Side-chain swaps in a minibinder against an Actinomycetes carrier domain-containing protein

The starting design is a 94-residue helical minibinder that lays its second helix against the target, a carrier domain-containing protein from Actinomycetes.

Target sequence, possibly one domain of the protein: MTVSELHHDLAGLVVEASDGQISAADALAEPESLGLLGLTSLGYVRLIQAVEHRYGVVVEPDDDVSGLDTVPALADYLHSRGV

Starting design: SEEKVKENIKILEEGKKKFLELAEKFEKSKKPEDKKELKKFHAPMELSIAVYLAYHIRVLIAEGKEGEIEKVTKNYLDFGKNLQNILEEVLKNN

Folding the sequences together gives this model.
């Protein structure tokens, strides 16, 4: 999967996790934290579950949490896990 | 492991303590930079709650304690809701 395709997929998962309250464009553009766009802990739970299901990964608590908090960071994380 | 779960909960509790300090700082100063610092500290806490909940659920499943998942989930999400409510209150008049 290309970097662009992965970023687009992840932005779509953010839209779904937020029930459409965060747009794909805003998710793609956020440089620091999806929480700054208003993603709540429930939204993050949905996002993590969707990422784990979609890409066949298990998110570990000893992973660098800041490395999961933007679309580019999630893409880098997934790439490091063989996605 | 249950030890890692306890460590994660302690991290969340220590994070709440710092969050409250930053909230008080912004309430007193009204400065935009203090508002930004508060928001930037809070946002990754919401992610941490989700990651640590996912881990706790896996530990419960491994221990045959699936019956506890609902209560534990509520506890983590209530913690996040409490932080969100505090943030919203602090921001509504500033």

Along binder helix 2, L47, A50 and V51 cover a largely hydrophobic target patch that includes Y44, V45, I48 and L68. On either side, binder K40 and R58 form salt bridges with target E32 and E60. Helix 1 contributes K4 and helix 3 contributes L77. All structures and binding effects described here are computed, not measured.

1. The first step, A50->R, replaces a helix 2 alanine resting on target Y44 and V45. The variant will presumably bind far more weakly than the starting design, which is kept. No reliable bound arrangement emerges, probably because a long, charged side chain cannot fit this close, nonpolar contact.

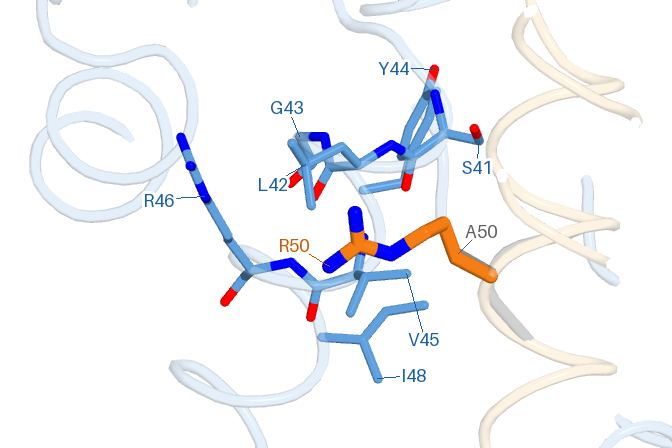
A50->R laid onto the earlier design's pose, with the old side chain gray, the new one orange and target residues, including Y44, V45 and I48, blue. Dashes in these pictures mark polar contacts in a single prediction; the discussion ignores those that don't recur across predictions.

2. L53->M changes a helix 2 leucine that only grazes target V45. Predicted affinity goes down, and leucine stays. Methionine settles against V45, but binder L77 loses contact with target S41, suggesting that the gain disturbs neighbouring packing.

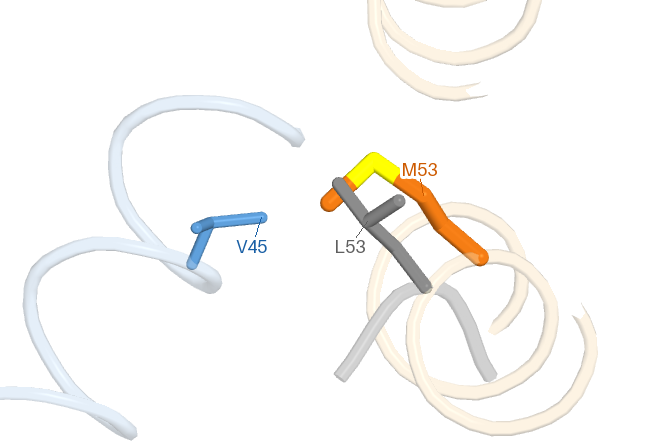
L53->M beside target V45.

3. K39->P alters a helix 2 lysine in marginal contact with target L36. Against the starting design, the variant is modelled to bind more weakly and is dropped. Binder L47 and A50 gain contacts, but A43 leaves target L36 and E46 loses its hydrogen bond to the target S41 backbone. Proline may distort the helix and shift how it sits.

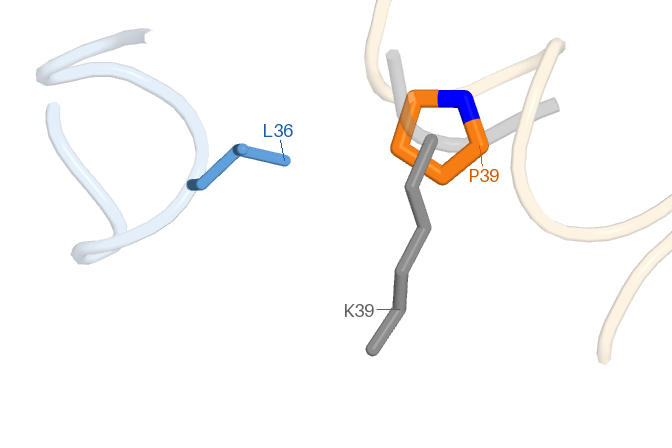
K39->P beside target L36.

4. L77->V shortens the helix 3 residue lying against target S41 and L42. The computed strength of binding shrinks, so leucine is retained. Valine holds only L42, and binder A43 loses target G35 and L36. Despite some added packing mid-helix 2, valine seems too short for this position.

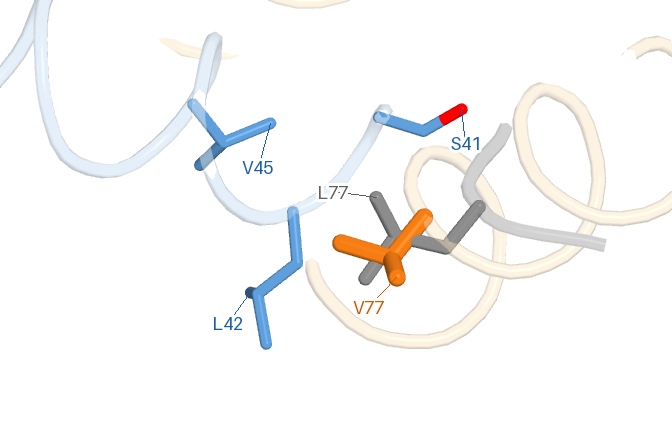
L77->V with target S41, L42 and V45.

5. I11->E/P44->R pairs a helix 1 swap, at a site without lasting target contact, with one at a helix 2 proline that brushes target S33, V65 and D69. The variant is expected to bind more strongly and becomes the best design so far. E11 stays off the interface, while R44 touches and hydrogen-bonds to target S66. Binder K36 gains a salt bridge to target E32, and binder K39 and K40 meet target L36, although A43 and E46 lose some packing. The new hydrogen bond and a more regular helix are plausible causes, but neither swap is tested alone.

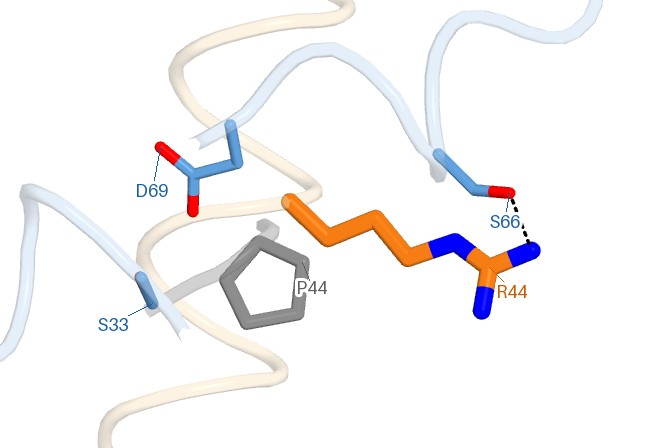
P44->R with target S33, S66 and D69.

6. L77->Y replaces the helix 3 leucine, which now rests on target V45. Predicted affinity falls sharply, and the swap is discarded. Tyrosine also rests on V45, so the contacts do not explain the loss. One possibility is that its hydroxyl is poorly accommodated in nonpolar surroundings.

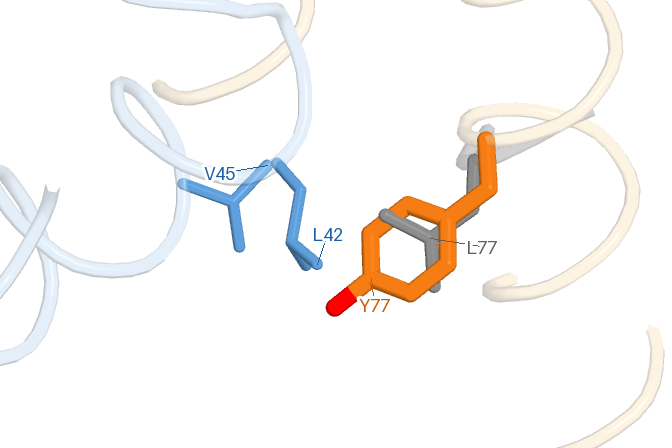
L77->Y with target L42 and V45.

7. R58->L removes a helix 2 arginine that, in this design, pairs with target E52 and leans on target V58. Compared with the best design so far, the variant is predicted to bind more weakly, so arginine remains. Leucine finds no stable partner, and contacts elsewhere are both gained and lost. This acidic edge of the target probably prefers a long, positive side chain.

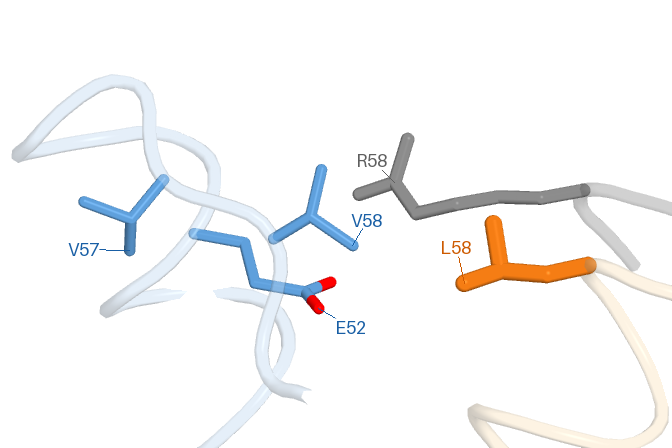
R58->L with target E52, V57 and V58.

8. A54->L enlarges a helix 2 alanine that scarcely reaches target E52. The modelled strength of binding grows, and the swap is carried forward. Leucine lies across target V45, I48 and Q49, and binder E46 regains its hydrogen bond to the target S41 backbone. The larger side chain likely buries surface that alanine leaves open, outweighing a few contacts lost elsewhere.

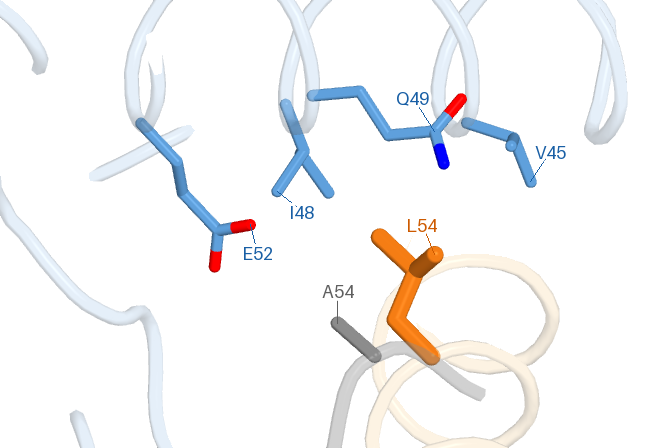
A54->L with target V45, I48, Q49 and E52.

9. K39->D reverses the charge of a helix 2 residue that again only skims target L36. The variant will presumably bind on par with the best design so far, which keeps lysine. Aspartate is just as peripheral, suggesting that charge matters little here and that proline's earlier cost comes from the backbone.

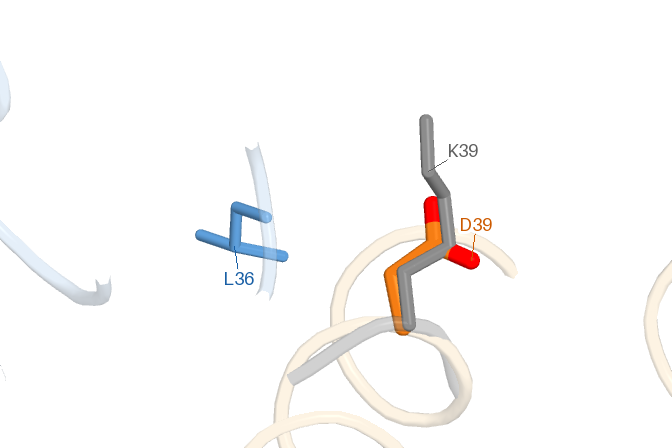
K39->D beside target L36.

10. E46->Q neutralizes a helix 2 glutamate that contacts target T40, S41 and Y44 and hydrogen-bonds to both the backbone and side chain of S41. Predicted affinity goes up, making this the best design so far. Glutamine keeps both hydrogen bonds and the packing on S41 and Y44. The benefit may come from no longer partly burying a negative charge against an acidic target.

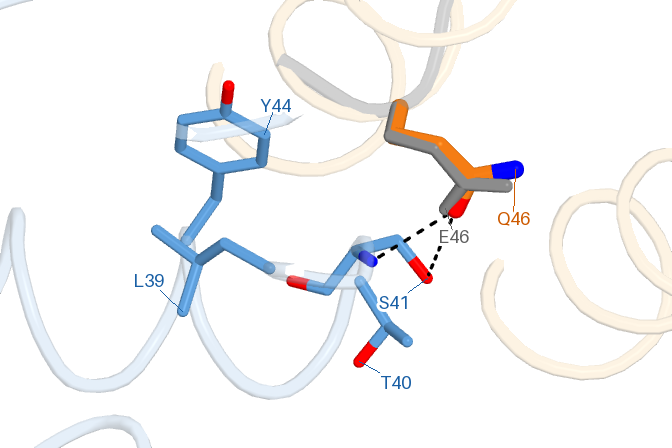
E46->Q with target T40, S41 and Y44.

11. K36->I/A50->D changes two helix 2 residues, the lysine paired with target E32 and the alanine against target Y44 and V45. Next to the best design so far, the variant is computed to bind far more weakly and is set aside. It cannot be placed on the target with confidence. A buried charge at position 50 is a likely cause, in line with step 1, though the two swaps are not separated.

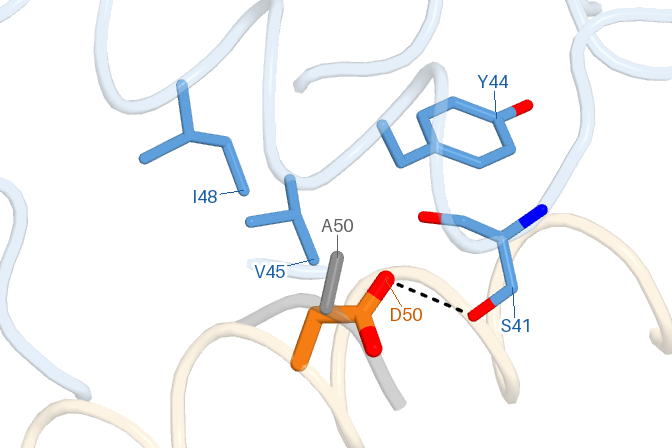
A50->D with target S41, Y44, V45 and I48.

12. Q46->M exchanges the helix 2 glutamine that hydrogen-bonds to target S41 and touches target Y44. The predicted strength of binding persists, and glutamine is kept. Methionine lacks the hydrogen bonds but lies against target T40, S41 and Y44. Packing may compensate, and both neutral residues avoid glutamate's charge.

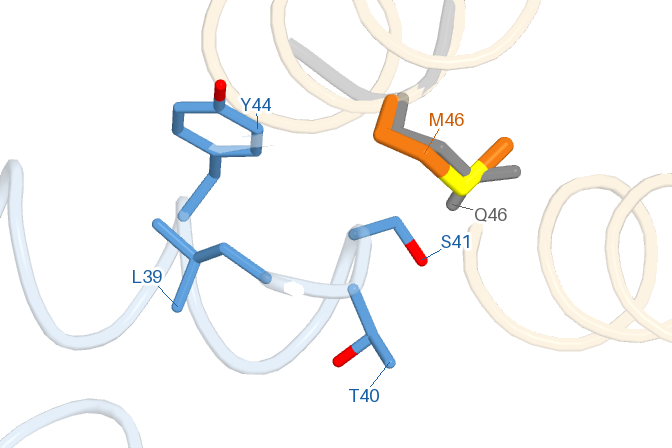
Q46->M with target T40, S41 and Y44.

13. K36->E puts an acid in place of the helix 2 lysine bridged to target E32. Binding is expected to match that of the best design so far, which is unchanged. Two negative charges now sit close together with no evident penalty, perhaps because water screens them at the rim of the interface.

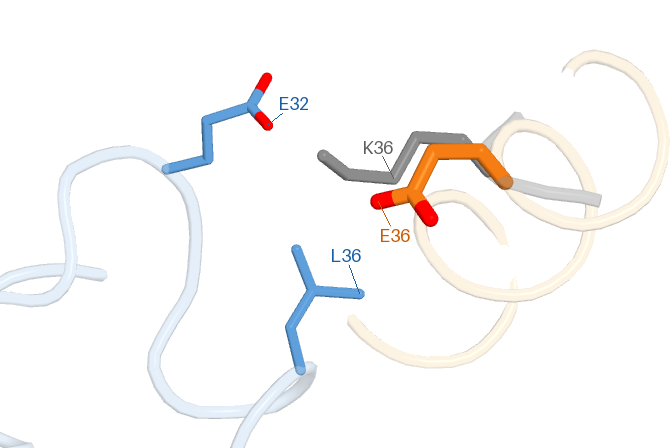
K36->E with target E32 and L36.

14. L77->F places an aromatic ring where the helix 3 leucine meets target S41 and L42. Predicted affinity is about level, and leucine stays. Phenylalanine keeps both contacts and adds target V45. A ring evidently fits, which points to the hydroxyl as tyrosine's likely problem.

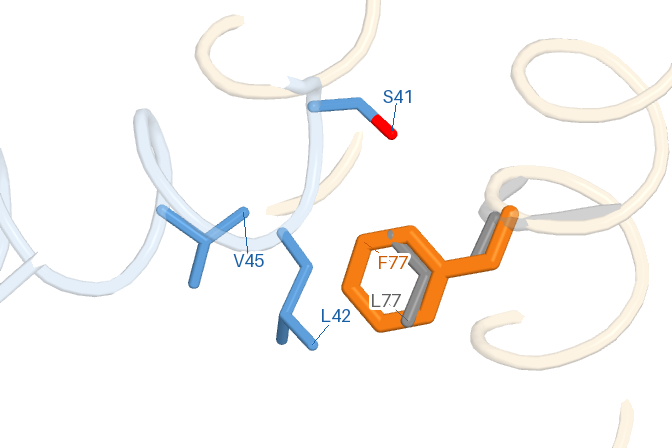
L77->F with target S41, L42 and V45.

15. A43->V adds bulk to the helix 2 alanine sitting on target G35. Relative to the best design so far, the variant is modelled to bind far more weakly and is rejected. Valine still touches G35, while binder K40 loses target L36. That small change hardly explains so large a drop, but a branched side chain may crowd the close approach to glycine.

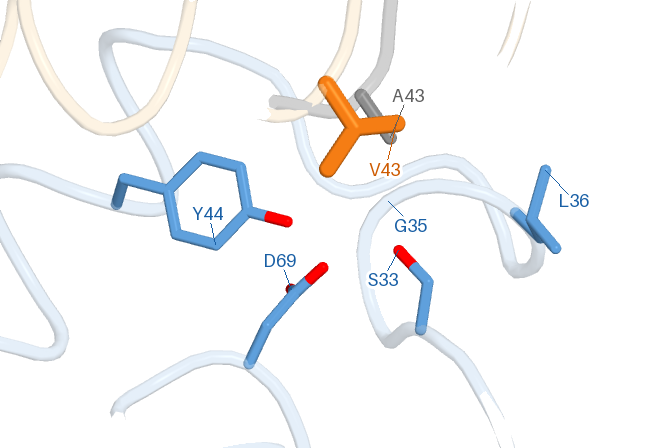
A43->V with target G35, L36 and Y44 among the surrounding residues.

16. L47->I/L54->Y alters two helix 2 leucines, the first against target Y44, V65, L68 and D69, the second against target V45, I48 and Q49. The computed strength of binding shrinks greatly, and both leucines remain. Isoleucine trades target V65 for S66, while tyrosine keeps leucine's partners and hydrogen-bonds to the V45 backbone. Binder Q46 loses its bond to the target S41 backbone, and binder A43 and I49 lose packing. The helix may be reseated, but neither swap can be blamed alone.

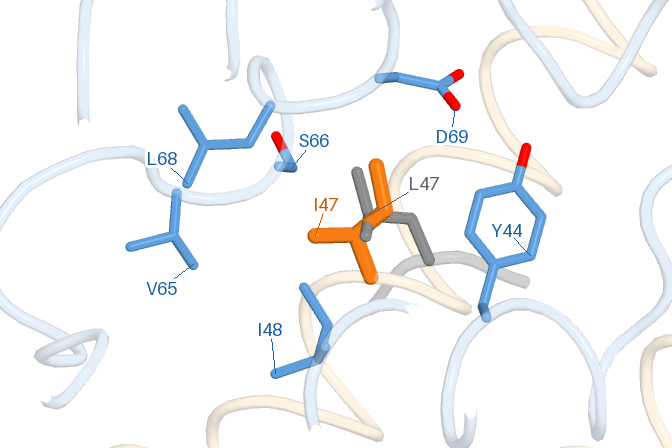
L47->I with target Y44, V65, S66, L68 and D69.

The best design overall comes from step 10 and carries I11->E/P44->R/E46->Q/A54->L. It is predicted to bind far better than the starting design, with a confidently modelled interface.

Final design: SEEKVKENIKELEEGKKKFLELAEKFEKSKKPEDKKELKKFHARMQLSIAVYLLYHIRVLIAEGKEGEIEKVTKNYLDFGKNLQNILEEVLKNN

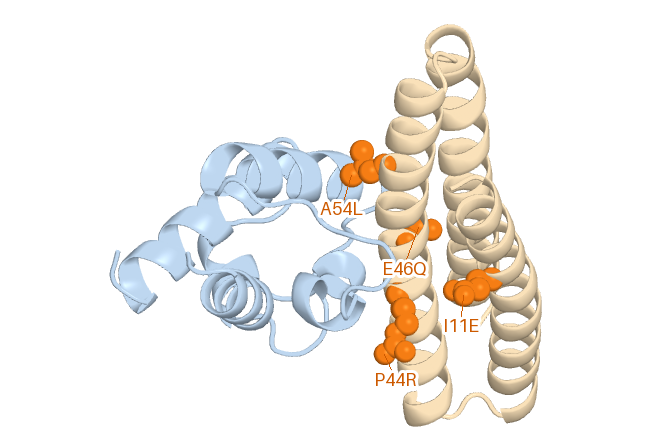
The final complex, with the target pale blue, the binder pale orange and side chains that differ from the start as orange spheres.

The predictions favor a binder whose second helix fits closely over target Y44, V45 and I48, with leucines at binder positions 47 and 54 and small alanines at 43 and 50. Position 46 does better neutral, as glutamine or methionine, than as glutamate. Position 58 suits arginine facing the target's acidic edge, and position 77 takes leucine or phenylalanine. Binder R44 and E11 are favored as a pair, although the R44 bond to target S66 is not among the final contacts. Charge at binder positions 36 and 39 matters little. The predictions argue against charged residues at 50, valine at 43, proline at 39, methionine at 53, leucine at 58, valine or tyrosine at 77, and isoleucine at 47 combined with tyrosine at 54.